Target, an HTH rpiR-type domain-containing protein: MFLKNLKQHYDRLSVNEQEVIDYLMRQKEIESLTLKTISNELFISSSTVIRACKKLGYQTYNELRYDLRLSKELKKIKPS

Starting nanobody, numbered sequentially along the chain: EVQLVESGGGLVQAGGSLRLSCVASGITLSGYAIAWYRQPPGNERDWVATIIIDLELLADSVKGRFTVSRDNAKNTLYLQMNSLEPEDTATYYCWDFSHKIWGQGTLVTVSS

All structures and effects described here came from computational prediction and may not match real binding.

## Mutant 1

Binder Glu56→Tyr in CDR2 was paired with Lys100→Gly in CDR3. Glu56 had grazed target Lys7, while Lys100 had formed a salt bridge with target Glu19 and a hydrogen bond to the Leu42 backbone. Introducing the pair brought a steep decline in predicted binding. No reliable pose emerged. Glycine can make neither of lysine's side-chain bonds, a plausible cause, though Tyr56 may have contributed.

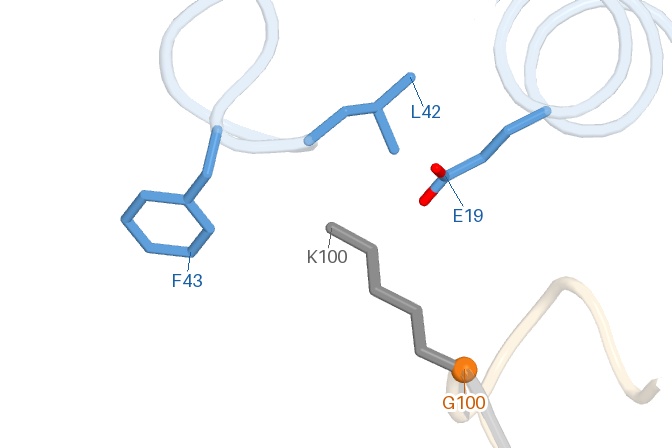
Lys100→Gly laid onto the baseline pose near Glu19, Leu42 and Phe43, with the old side chain gray, the new one orange and target residues blue. Each close-up shows one of several predicted models, with close polar atoms joined by dashes; a bond that most other predictions lack is treated as absent in the text.

## Mutant 2

Tyr32→Leu changed a CDR1 residue that had brushed target Arg26, and Leu57→Pro a CDR2 residue nestled against target Leu6, Lys7 and Tyr10. The computed binding call was a large loss. The complex could not be modelled with confidence. Proline is shorter than leucine and constrains the backbone, so it may have disrupted that nonpolar patch.

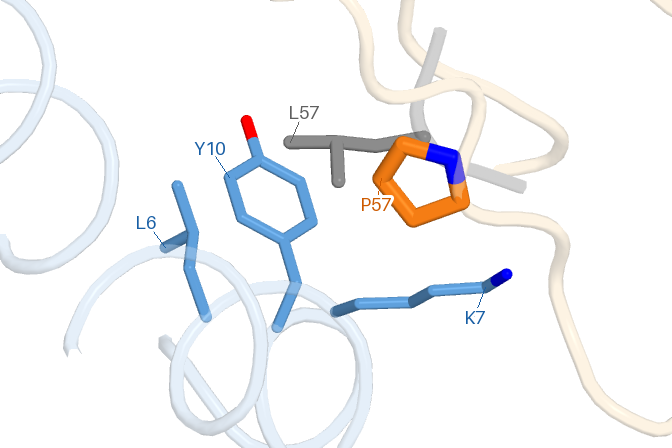
Leu57→Pro beside target Leu6, Lys7 and Tyr10.

## Mutant 3

Glu56→Leu accompanied Trp95→Tyr in CDR3, where the tryptophan had rested on target Val15. Once both were introduced, the modelled interaction strengthened. Tyr95 still covered Val15, and Leu56 gave up glutamate's faint touch on target Lys7. Binder Thr50 gained a hydrogen bond to target Tyr10 and binder Phe97 reached Val15, while binder Asp60 lost a backbone hydrogen bond with target Asp11. The smaller ring perhaps let its neighbors settle. This became the baseline.

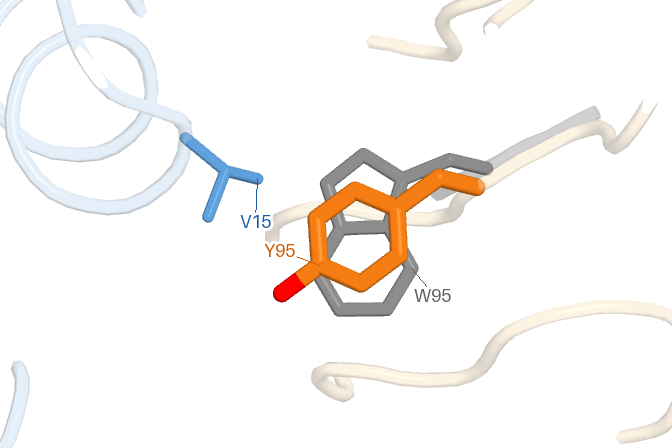
Trp95→Tyr beside target Val15.

## Mutant 4

Ile52→Val and Ile53→Leu altered adjacent CDR2 residues, the first lying against target Asp22 and Met25, the second against Arg26. Binding was expected to be stronger than the baseline's. Val52 now met Met25 and Arg26, Leu53 stayed on Arg26, and the backbone of binder Gly31 gained a hydrogen bond to that arginine. A closer fit around Arg26 was a possible explanation. Both mutations were kept.

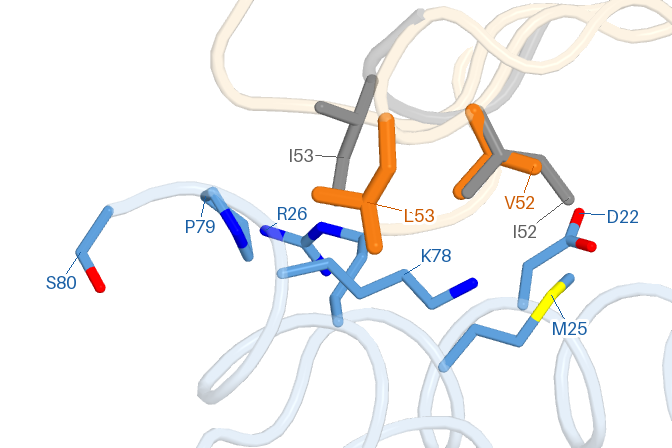
Ile52→Val and Ile53→Leu near target Asp22, Met25 and Arg26.

## Mutant 5

This mutant combined Ala33→Ser, Val52→Ile, Leu53→Phe and Phe97→Leu. On the target, Ala33 had touched Asp22, Val52 Met25 and Arg26, Leu53 Arg26, and Phe97 Val15, Gln18, Glu19 and Asp22. Together the mutations seemed favorable to predicted binding.

Ser33 hydrogen-bonded to Asp22, Ile52 held Met25, and Phe53 spread across Arg26, Ile77, Lys78 and Pro79. Leu97 retained all its predecessor's partners except Val15. Binder Tyr95 and Ser98 gained hydrogen bonds to Glu19 and Asp22, respectively. Wider packing and hydroxyls suited to the target's acids probably helped, though no single mutation could be credited. All four entered the baseline.

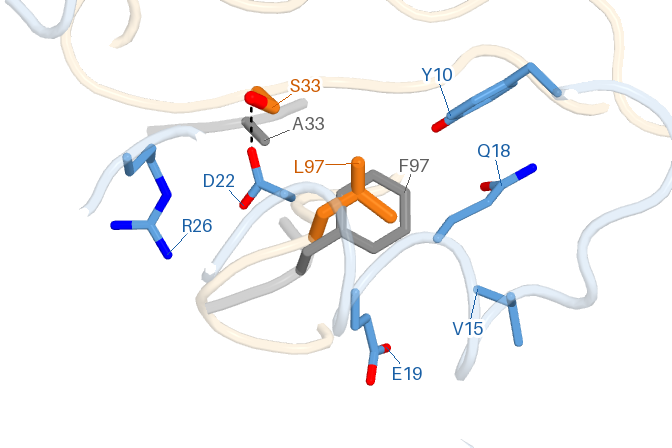
Phe97→Leu and Ala33→Ser near target Gln18, Glu19 and Asp22.

## Mutant 6

Gly31→Asp, Ser33→His, Leu97→Thr and Lys100→His came together. Gly31 had skimmed target Arg26, Ser33 had bonded to Asp22, Leu97 had covered Gln18, Glu19 and Asp22, and Lys100 had engaged Glu19 and Leu42. Predicted affinity turned out far lower. There was no dependable pose to inspect, but histidine, being shorter than lysine and mostly neutral, was an unlikely substitute in the salt bridge.

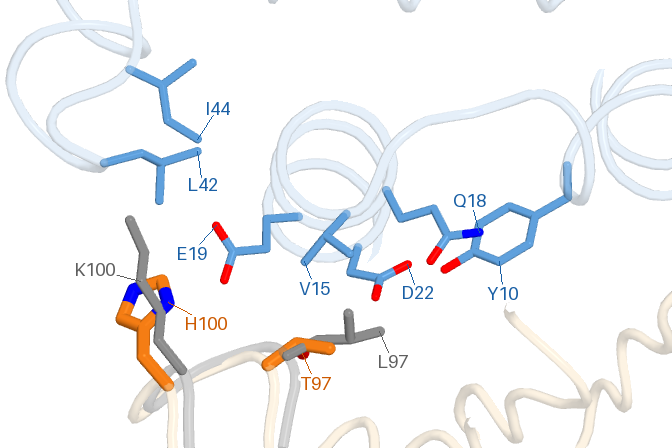
Leu97→Thr and Lys100→His near target Gln18, Glu19, Asp22 and Leu42.

## Mutant 7

Phe53→Glu replaced the ring lying on target Arg26 and Ile77 through Pro79, and Leu97→Phe changed the residue over Gln18, Glu19 and Asp22. The result was a sharp drop in computed binding. Glu53 found a salt bridge with target Lys75, which apparently could not make up for the lost packing. Phe97 kept leucine's partners, but binder Tyr95 and Ser98 lost their hydrogen bonds to the two acids.

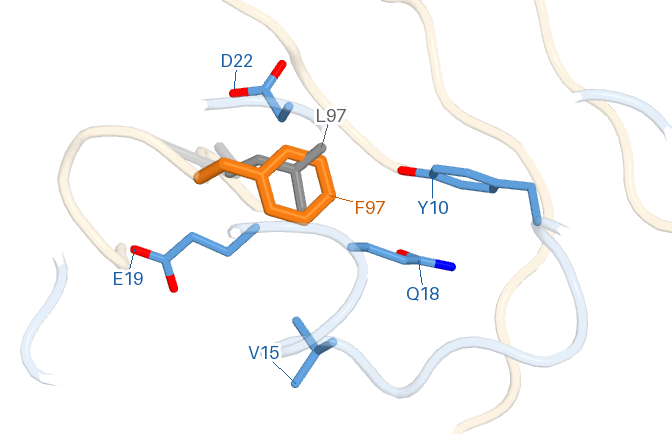
Leu97→Phe beside target Gln18, Glu19 and Asp22.

## Mutant 8

Ser33→Glu, Thr50→Asn and Phe53→Trp affected the residues that had bonded to target Asp22, bonded to Tyr10, and covered Arg26 and the Ile77 loop, respectively. The predicted call was a heavy loss. No trustworthy pose was found. Glu33 would have put one negative charge next to another at Asp22, and tryptophan may have been too bulky.

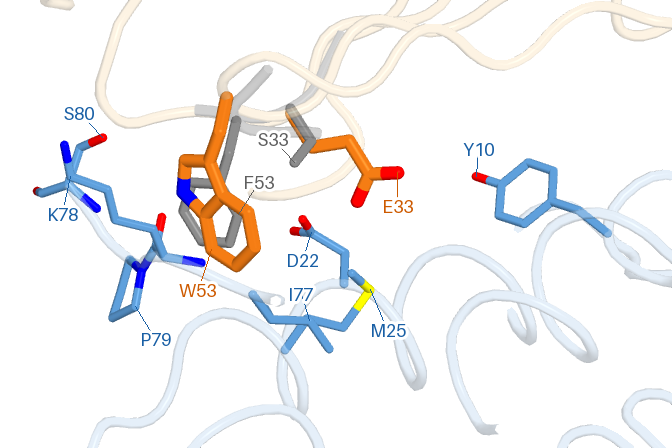
Phe53→Trp and Ser33→Glu laid onto the baseline pose near target Asp22, Met25 and Ile77 through Ser80.

## Mutant 9

Phe53→Val and Leu57→Ala shortened the side chains on the target's Arg26 and Ile77 loop and on its Leu6, Lys7 and Tyr10 patch. With both in place, the modelled interaction weakened greatly. Val53 only grazed Lys78, and Ala57 reached just Tyr10. Binder Leu55 moved onto Leu6 and Lys7, but seemingly could not replace the lost nonpolar surface.

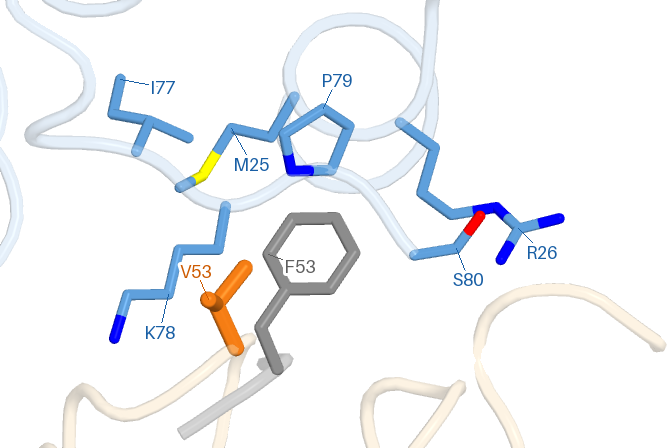
Phe53→Val near target Arg26, Ile77, Lys78 and Pro79.

## Mutant 10

Leu57→Phe and Leu97→Trp put aromatic rings where leucines had met target Leu6, Lys7 and Tyr10, and Gln18, Glu19 and Asp22. Binding was expected to be much weaker than the baseline's. Both rings kept those partners, and Trp97 added Val15. However, binder Tyr95 lost Val15 and its bond to Glu19, and binder Ser98 its bond to Asp22, suggesting that the extra bulk displaced neighbors.

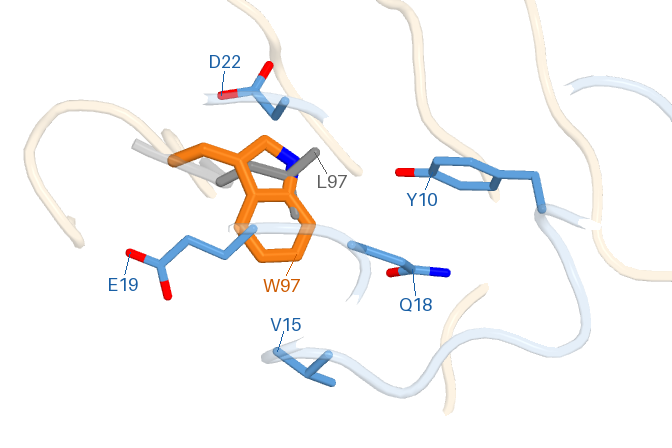
Leu97→Trp beside target Val15, Gln18, Glu19 and Asp22.

## Mutant 11

Leu97→Ser and Lys100→Leu changed two CDR3 residues that had converged on target Glu19, one by packing and one by charge. The pair appeared strongly unfavorable to predicted binding. Both new side chains made only glancing contact, probably because serine was too small and leucine uncharged. Despite some new contacts elsewhere, binder Thr50 let go of target Tyr10, and binder Tyr95 of Val15.

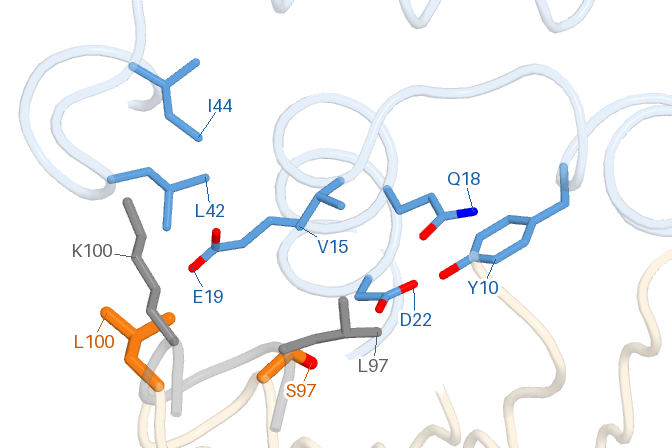
Leu97→Ser and Lys100→Leu near target Glu19, Asp22 and Leu42.

## Mutant 12

Ser33→Ala, Phe53→Ala, Leu55→Ile and Tyr95→Trp were combined. On the target, Ser33 had bonded to Asp22, Phe53 had covered Arg26 and the Ile77 loop, Leu55 had brushed Leu3, Leu6, Lys7 and Met25, and Tyr95 had held Val15 and Glu19. Computed affinity came out much lower.

Ile55 settled on Leu3, but Ala33 merely skimmed Arg26, Ala53 kept only Lys78, and Trp95 had no stable partner. Binder Leu97 also left Gln18 and Glu19. Removing two hydroxyls and the Phe53 ring likely loosened several anchors at once.

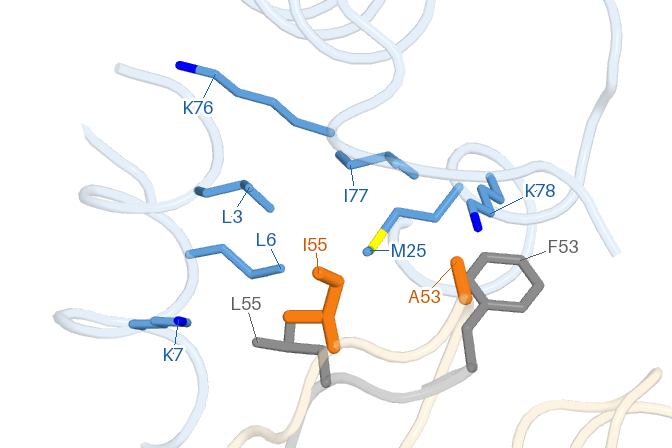
Phe53→Ala and Leu55→Ile near target Leu3, Met25, Ile77 and Lys78.

## Mutant 13

Leu55→Ile, at the lightly touching CDR2 position, came with Ser98→Arg and Lys100→Arg. Ser98 had bonded to target Asp22, and Lys100 to Glu19 and the Leu42 backbone. Introducing the three improved predicted binding. Arg100 preserved both of lysine's bonds and also reached target Ile44, Ile55 rested on Leu3, and Arg98 made no lasting contact. Added packing with the salt bridge intact may have outweighed the lost serine bond. This became the baseline.

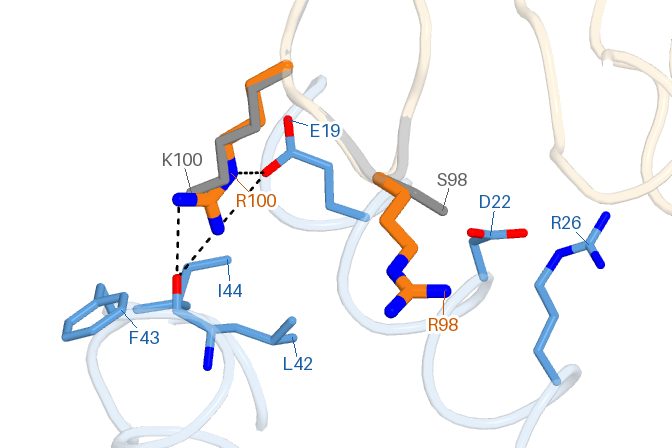
Lys100→Arg and Ser98→Arg near target Glu19, Asp22, Arg26, Leu42 and Ile44.

## Mutant 14

Ser33→Ala removed a hydroxyl now bonded to both target Asp22 and Arg26, and Arg100→Val replaced the residue holding Glu19, Leu42 and Ile44. The computed call was a large loss. Ala33 simply leaned on Asp22, Val100 hardly reached Glu19, and binder Arg98 sat near the like-charged target Arg26. Losing polar anchors at both sites was the likely cause.

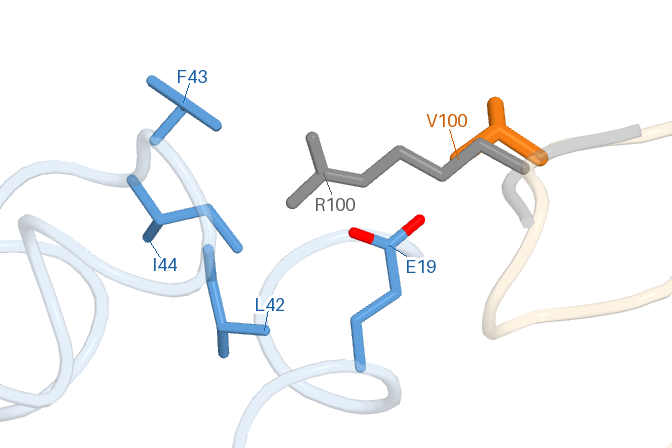
Arg100→Val near target Glu19, Leu42 and Ile44.

## Mutant 15

Gly31→Asp changed a residue whose backbone had bonded to target Arg26, and Ile55→Leu one that had rested on Leu3. The modelled interaction persisted essentially unaltered. Asp31 kept the backbone bond, which needs no particular side chain, and Leu55 traded Leu3 for target Lys7. Both positions seemed tolerant, and the baseline stayed as it was.

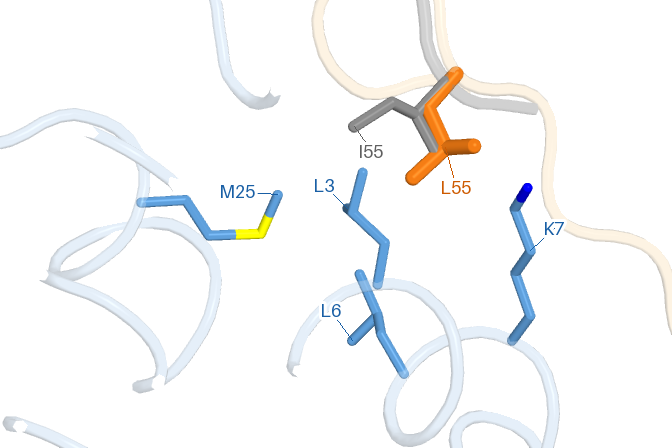
Ile55→Leu near target Leu3, Leu6, Lys7 and Met25.

## Mutant 16

Gly31→Glu, Tyr32→His, Leu58→Tyr and Leu97→Phe were introduced together. Gly31 had bonded to target Arg26, Tyr32 had brushed it, Leu58 had lacked a steady partner, and Leu97 had covered Gln18, Glu19 and Asp22. Binding was expected to be weaker than the baseline's. Glu31 and His32 both made backbone bonds with Arg26, Tyr58 stayed clear, and Phe97 kept leucine's partners. Binder Phe53 lost a contact with target Met25, but the contacts did not clearly explain the decline.

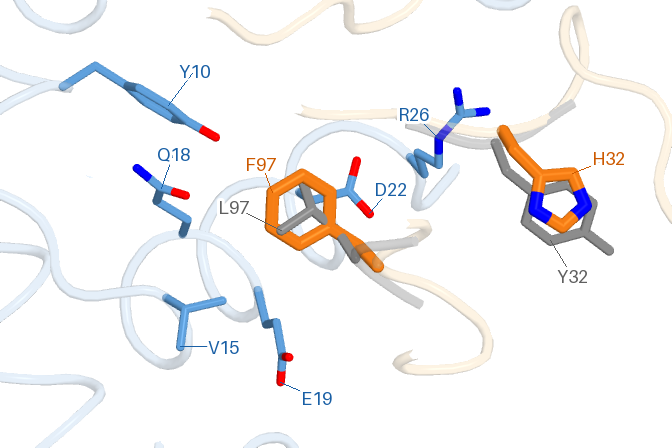
Leu97→Phe and Tyr32→His near target Gln18, Glu19, Asp22 and Arg26.

## What the predictions favored

The best design was mutant 13, with a confidently modelled interface and far better predicted binding than the start. It carried Ala33→Ser, Ile53→Phe, Leu55→Ile, Glu56→Leu, Trp95→Tyr, Phe97→Leu, Ser98→Arg and Lys100→Arg.

Final sequence: EVQLVESGGGLVQAGGSLRLSCVASGITLSGYSIAWYRQPPGNERDWVATIIFDILLLADSVKGRFTVSRDNAKNTLYLQMNSLEPEDTATYYCYDLRHRIWGQGTLVTVSS

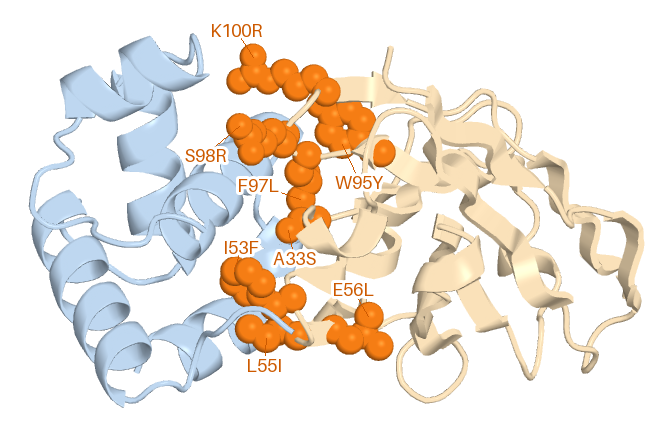
The final complex, with the target pale blue, the binder pale orange and side chains differing from the start as orange spheres.

Along the target's acidic helix, the predictions favored a long, positive side chain at binder position 100, bridging Glu19 and the Leu42 backbone. They also favored hydroxyls from binder Ser33 for Asp22 and Arg26, and from Tyr95 for Glu19, with a medium-sized Leu97 packed over Gln18, Glu19 and Asp22.

Elsewhere they favored well-fitted packing: binder Phe53 across target Met25, Arg26 and Ile77 through Pro79, Ile52 on Met25, and Leu57 on Leu6, Lys7 and Tyr10. Binder Thr50 and framework Trp47 also held target Tyr10, while framework Tyr37 held Val15 and Gln18. Binder position 31 tolerated glycine or aspartate, and 55 leucine or isoleucine.

Because mutations always came in groups, the cautions were inferences. The predictions argued against losing the positive charge at binder position 100, putting bulk or an acid at 33, making 53 small, acidic or as large as tryptophan, and replacing the leucines at 57 and 97 with smaller or aromatic residues.